# Substitutions in a minibinder against PYRAB09690

The surface covered by this 76-residue minibinder was a helical face rich in aromatic side chains, bordered by two proline-containing loops and several charged residues. It belongs to PYRAB09690, an uncharacterized HTH-type transcriptional regulator from Pyrococcus abyssi. The structures and binding effects described here, however plausible, were computed rather than measured.

Target sequence: MTNASLDDLDRAILKLLKKDARLTIAEISNQLKKPESTVHFRIKKLQERGIIEKYTIIVGEPIKPRKLALVVLEIDMPIIEDFLERYIEYVTKTLSGFSEVLFVAKSGKEKIVALVGGESEESLLKFIEDNIESIPTLRNVMVFPISEIKKGDEIAGFLAEV

Starting binder: GESEEEAAERDATAARLYARLLRMLNVLNAARTKEEKLAQIARIKRFMARNAPEMAPPYYPFFIDMIDQIEEDVHQ

Predicted starting complex, target first:
């Protein structure tokens, strides 16, 4: 990572493509006042280095859920410590099977963080009650319905399943 | 089909059964001899088998496999 240097031109190209990946080499060249061959070469290098990993889309409604909640789970270790890790894996795998669960991650040894989507706050909270709060051996569960996204509002449309 | 009230009662029943399972597991953890451990494992297995229809949410297989592995370890 410390050896993966990016200069100002590389960063400018990335900023443009982050906003609109359909920009042509000519359009980027014109905006940055750099030769097209230079822009083309830099984009090819950014791809070869894995800095540009892939191109994808961000979906809107109705594929994108209208409401989100952040959920934090703490799993109790009810029996044998060797099974805590296995149980965490089992829970995260189970949660990963729900299309309503956009993101699930482990945090430390006993915590799981998830982002959950739904069409209304009522249906979202019902899903959480039925499928998350019902998980055996929860020490604690915290549910944070999101009233407004101030930054990164494209996250749901990026993560939503089709 | 199943009404909303019937689903809620089923979920509450499963929660009570898993709470009892956790208490039985705590008794197993406190057991000091091989004989006591095996006796408690047998009690847990009978409890789970008797209540399997009401406990068959997605987590039942994990706890069954866990008990089987604990029993194997006790036998060595």
């Amino acid at each position: 990572m410390t050896n993966a240097s990016l200069d100002d031109l590389d960063r400018a190209i990335l900023k443009l493509l982050k906003k609109d990946a359909r920009l042509t080499i000519a359009e980027i060249s014109n905006q940055l006042k750099k030769p097209e061959s230079t822009v083309h070469f830099r984009i090819k290098k950014l791809q070869e280095r894995g800095i540009i990993e892939k191109y994808t889309i961000i979906v809107g409604e109705p594929i994108k859920p209208r409401k989100l909640a952040l959920v934090v789970l703490e799993i109790d270790m009810p029996i044998i410590e060797d099974f805590l890790e296995r149980y965490i894996e089992y829970v995260t795998k189970t949660l990963s099977g729900f299309s309503e669960v956009l993101f699930v991650a482990k945090s430390g040894k006993e915590k799981i963080v998830a982002l959950v989507g739904g069409e209304s706050e009522e249906s979202l909270l019902k899903f959480i009650e039925d499928n998350i709060e019902s998980i055996p051996t929860l020490r604690n569960v915290m549910v944070f319905p999101i009233s407004e996204i101030k930054k990164g509002d494209e996250i749901a449309g990026f993560l939503a399943e089709v | 089909g199943e009404s909303e009230e019937e689903a809620a009662e089923r979920d509450a029943t499963a929660a009570r059964l898993y709470a009892r399972l956790l208490r039985m597991l705590n008794v197993l953890n406190a057991a000091r001899t091989k004989e006591e451990k095996l006796a408690q494992i047998a009690r847990i297995k009978r409890f789970m088998a008797r209540n399997a229809p009401e406990m068959a949410p997605p987590y039942y297989p994990f706890f069954i496999d866990m008990i089987d592995q604990i029993e194997e370890d006790v036998h060595q």

The binder's third helix laid Tyr59, Phe62 and Phe63 around target Tyr87, while its first helix covered the loops bearing target Pro78 and Pro136. Each mutant was compared with the parent sequence, meaning the best design up to that point. All substitutions were in the binder.

1. The mutant combining Leu25 to Tyr and Phe63 to Val was predicted to be far less able to bind. Phe63 had rested against target Tyr87 and Pro136, whereas Leu25 had no steady contact. No reliable pose emerged, so lost aromatic packing was only a possible cause.

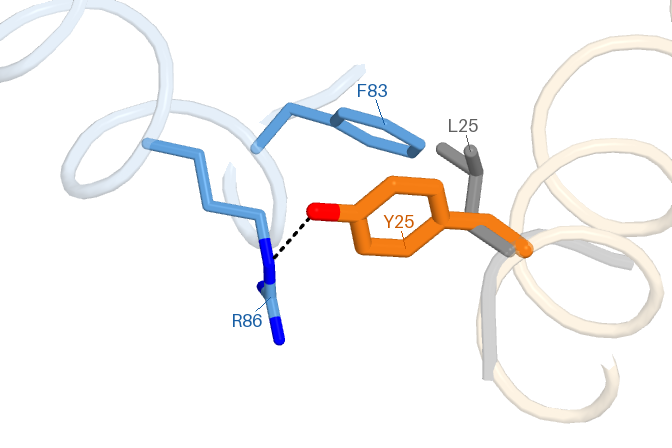
Leu25 to Tyr near target Phe83 and Arg86, with the old binder laid onto the new pose (old side chain gray, new orange, target residues blue). Here and below, any dashes link polar atoms that lie close in one sampled model; only those that persist from model to model count as bonds in the text.

2. What Leu22 to Tyr and Gln69 to Glu produced was tighter predicted binding. Tyr22 kept the packing on target Pro78 and Thr137 and added a hydrogen bond to Asp76. Glu69 stayed against target Phe83 and formed a salt bridge with Arg86. Either polar gain could have helped, and both substitutions entered the parent sequence.

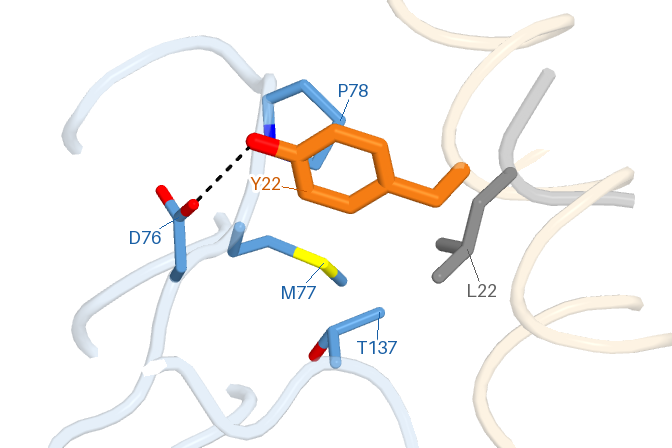
Leu22 to Tyr with target Asp76, Met77, Pro78 and Thr137.

3. With Thr13 to Val and Asn29 to Ala, the binder was expected to bind much as before. Position 13 stayed off the interface. Ala29 traded a hydrogen bond to the backbone of target Pro78 for packing on Ile79, suggesting that the bond was dispensable. Neither substitution was kept.

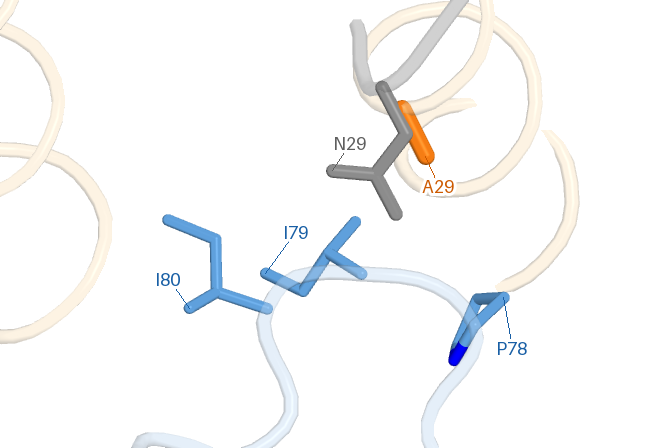
Asn29 to Ala with target Pro78, Ile79 and Ile80.

4. Changing Tyr22 to Gly and Asn29 to Asp left a far weaker binder in the prediction. Gly22 only grazed the target loop, losing the bond to Asp76. Asp29 touched target Ile80 but could not donate asparagine's hydrogen bond. The pose shifted, perhaps because the first helix had lost its hold on this loop.

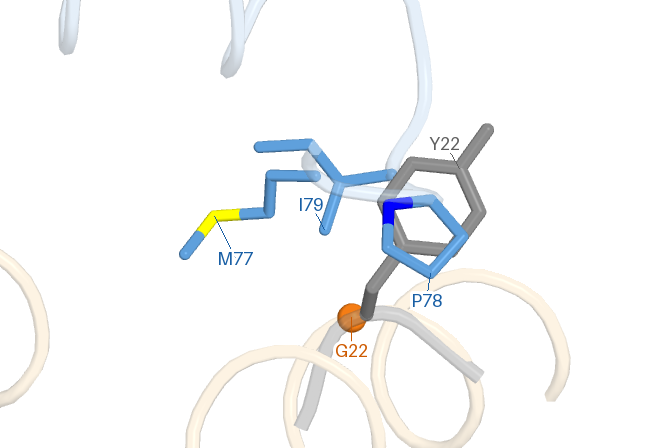
Tyr22 to Gly with target Met77, Pro78 and Ile79, the old binder overlaid on the new pose.

5. The Asn26 to Tyr and Phe62 to Met mutant was modelled as far less able to bind. Asn26 had touched target Pro78, and Phe62 had lain against target Arg86, Tyr87 and Tyr90. Flexible methionine may have replaced the flat ring poorly, but the pose was too uncertain to tell.

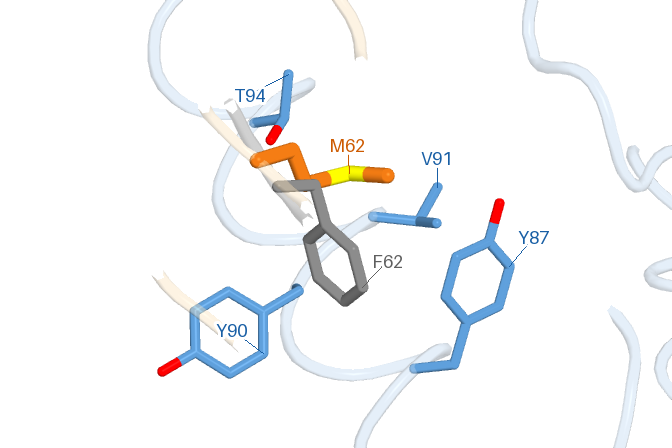
Phe62 to Met with target Tyr87, Tyr90, Val91 and Thr94, the old binder overlaid on the new pose.

6. Together, Tyr22 to His, Pro58 to Leu and Tyr59 to Trp produced essentially unaltered predicted binding. His22 bonded to the backbone of target Asp76. Leu58, in a loop, preserved its backbone's bond to target Tyr90, and Trp59 covered the same largely hydrophobic patch as tyrosine. These conserved interactions probably explained the tolerance, and the parent sequence stood.

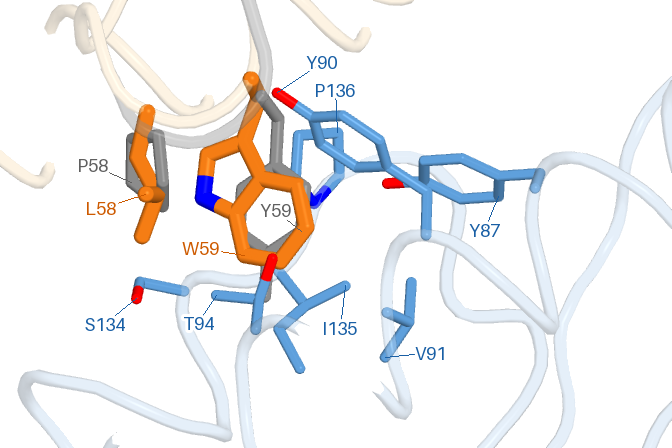
Tyr59 to Trp and Pro58 to Leu with target Tyr87, Tyr90, Val91, Thr94, Ile135 and Pro136.

7. With Phe63 to Trp and Glu69 to Val, the binder was expected to bind far less avidly. Tryptophan may have been too bulky for the space among target Met77, Tyr87 and Pro136, and valine could not maintain the salt bridge to target Arg86. No dependable pose was available to check either idea.

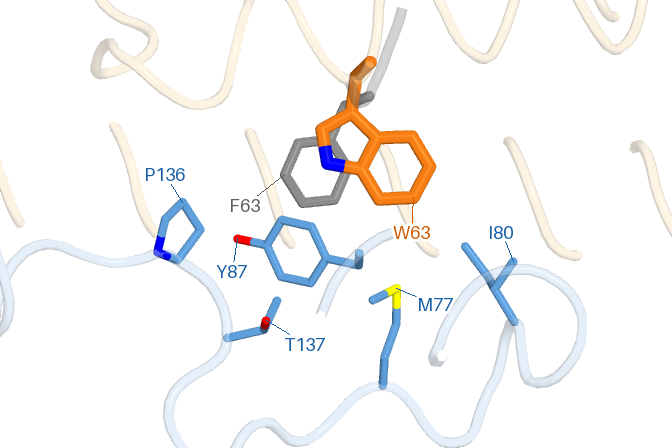
Phe63 to Trp with target Met77, Ile80, Tyr87, Pro136 and Thr137.

8. After the single substitution Phe62 to Tyr, predicted binding ended up far weaker. The ring kept its partners, reached target Met77 and hydrogen-bonded to the backbone of Phe83. Elsewhere, binder Leu25 lost target Pro78 and binder Tyr59 lost target Thr94. Accommodating a hydroxyl in this snug site plausibly cost more than the new bond repaid.

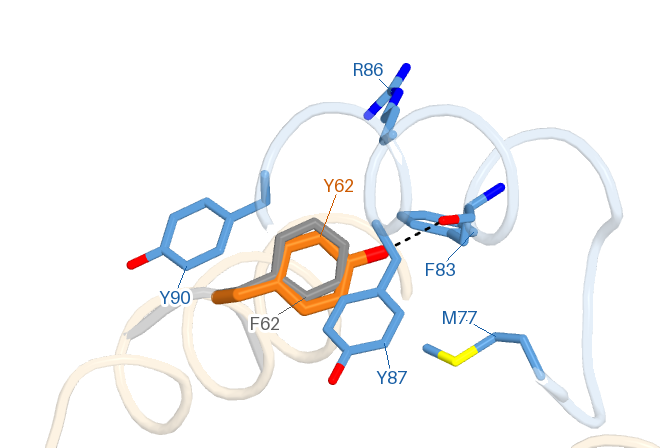
Phe62 to Tyr with target Met77, Phe83, Arg86, Tyr87 and Tyr90.

9. The Asp73 to Arg mutant was predicted to be better able to bind. Asp73, late in the third helix, had made no lasting contact. Arginine reached target Phe83 and formed a salt bridge with Asp82, apparently outweighing repulsion from nearby target Arg86. This became the parent sequence.

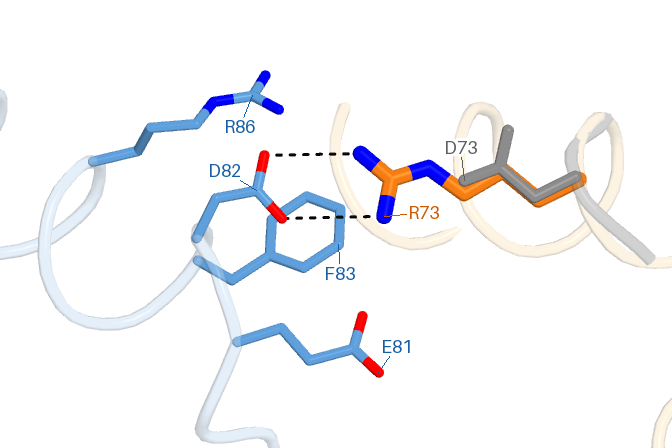
Asp73 to Arg with target Glu81, Asp82, Phe83 and Arg86.

10. What Asp11 to Arg, Asn26 to Val and Asn51 to Tyr produced was tighter computed binding. In the first helix, Arg11 replaced a like-charge pairing with target Asp130 by a salt bridge, although it lay near target Lys126. That lysine gained a bridge to binder Glu4. Val26 settled on target Pro78, while Tyr51 in the second helix had no steady contact. Charge matching and packing may both have contributed, and all three substitutions were carried forward.

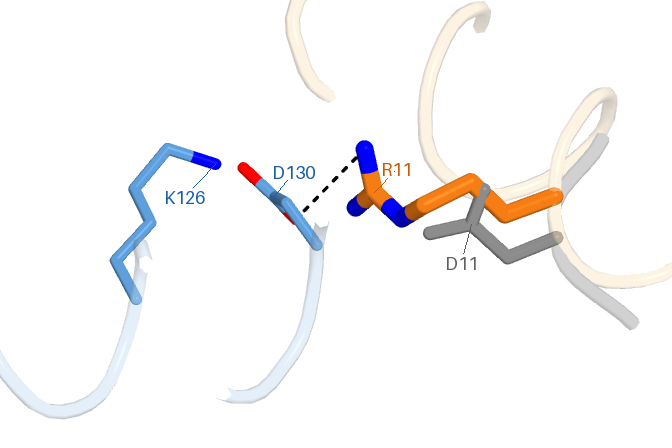
Asp11 to Arg with target Lys126 and Asp130.

11. With Arg11 to His and Phe62 to Val, the binder was modelled as binding far less avidly. His11 still touched target Asp130, but the salt bridges to that residue and to target Lys126 disappeared. The shorter Val62 no longer reached target Arg86. Either substitution could have been responsible.

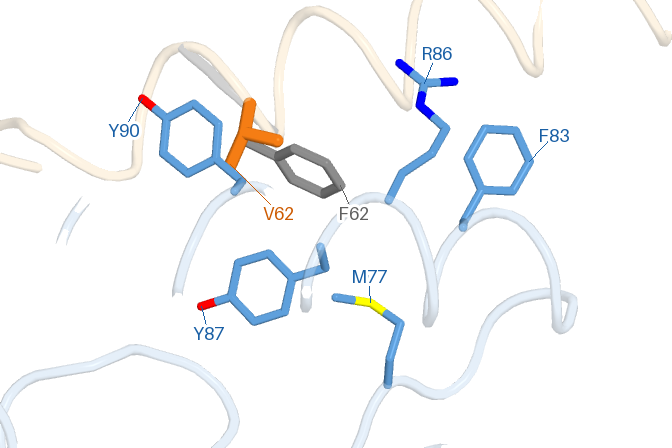
Phe62 to Val with target Met77, Phe83, Arg86, Tyr87 and Tyr90.

12. Changing only Phe62 to Ile left a far weaker predicted binder. Isoleucine touched target Tyr87 and Tyr90 but missed Arg86, and binder Asn29 lost its loop contacts. Hydrophobicity alone seemed insufficient: together with the tyrosine, methionine and valine mutants, this pointed to a need for a flat, nonpolar ring.

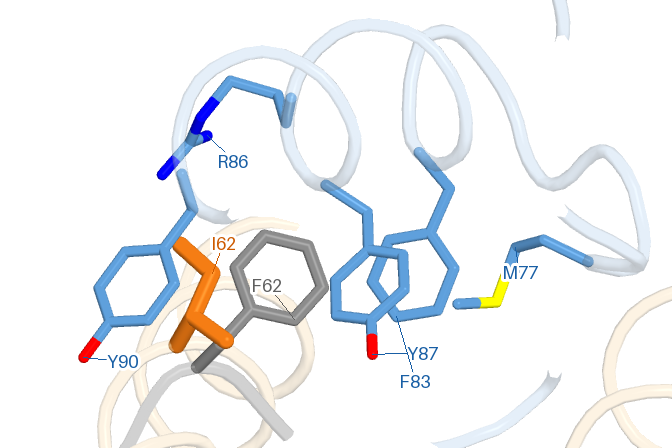
Phe62 to Ile with target Met77, Phe83, Arg86, Tyr87 and Tyr90.

13. The Ser3 to Thr and Met48 to Gln mutant was predicted to be about as able to bind as the parent sequence, which was retained. Neither position, one near the amino terminus and one in the second helix, made steady contact with the target before or after.

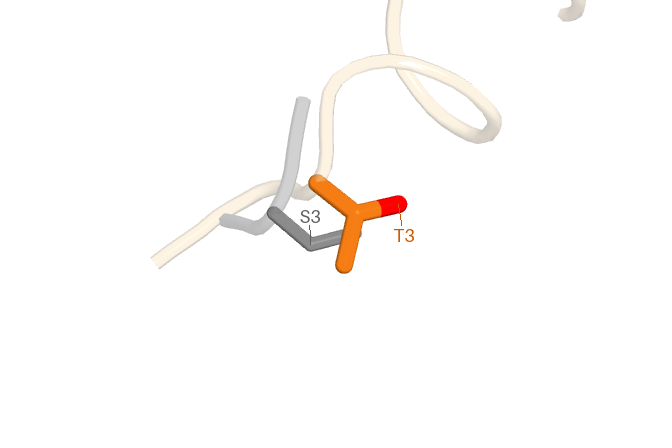
Ser3 to Thr, with no target residue near enough to draw.

14. Combining Tyr18 to Trp, Val26 to Tyr and Arg73 to Ala produced slightly weaker predicted binding. Trp18 and Tyr26 still met target Pro136 and Pro78, respectively. Ala73 gave up target Phe83 and the parent sequence's salt bridges to target Glu81 and Asp82, a likely source of the decline. The mild result with Tyr26 also cast suspicion on Met62 in mutant 5.

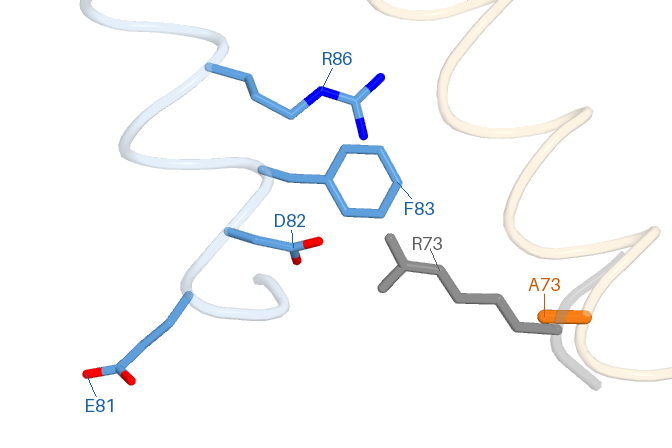
Arg73 to Ala with target Glu81, Asp82, Phe83 and Arg86.

15. With Ala15 to Gly, Tyr22 to Arg and His75 to Arg, the binder was expected to bind about as before. Positions 15 and 75 stayed off the interface. Like histidine earlier, Arg22 lay against target Pro78 and Thr137 and bonded to the Asp76 backbone, suggesting that reach and a donor group mattered more than a ring. The parent sequence was unchanged.

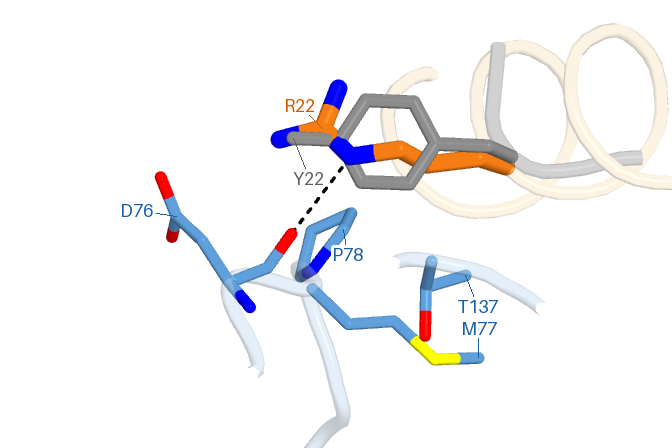
Tyr22 to Arg with target Asp76, Met77, Pro78 and Thr137.

16. After Thr13 to Val, Asn29 to Asp and Arg32 to Glu, predicted binding ended up much like that of the parent sequence, and none was kept. Positions 13 and 32 had no steady partners, and Asp29 exchanged target Pro78 and Ile79 for Ile80. Its tolerance here implicated Gly22 as the likelier problem in mutant 4.

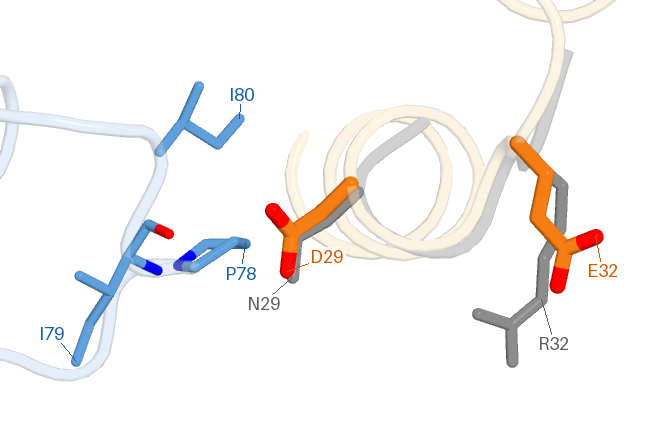
Asn29 to Asp and Arg32 to Glu with target Pro78, Ile79 and Ile80.

The best design overall was mutant 10, with a confidently modelled interface and far better predicted binding than the start. It carried Asp11 to Arg, Leu22 to Tyr, Asn26 to Val, Asn51 to Tyr, Gln69 to Glu and Asp73 to Arg.

Final binder: GESEEEAAERRATAARLYARLYRMLVVLNAARTKEEKLAQIARIKRFMARYAPEMAPPYYPFFIDMIDEIEERVHQ

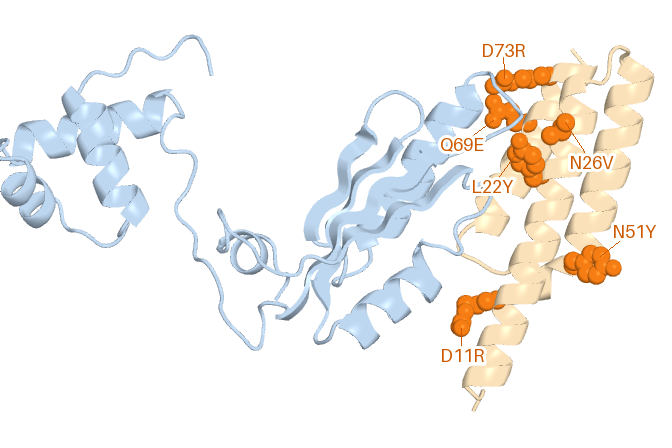
The final complex, with the target pale blue, the binder pale orange and side chains that differ from the start as orange spheres.

The predictions favored an aromatic core at binder positions 59, 62 and 63, covering target Tyr87, Tyr90 and Pro136. Position 59 accepted tyrosine or tryptophan, whereas 62 fared well only as phenylalanine. Phenylalanine also looked safest at 63, although its replacements were never tested alone. Beside this core, binder Met66 and Ile70 covered target Phe83, and position 22 suited a sizeable hydrogen-bond donor that could lie on target Pro78 and reach Asp76.

Around the rim, the predictions favored complementary charges: binder Arg11 facing target Asp130, Glu69 facing target Arg86, and Arg73 facing target Glu81 and Asp82. Only the last was tested by itself. They argued against shrinking or enlarging the core phenylalanines, placing glycine at 22, and removing the rim's salt bridges.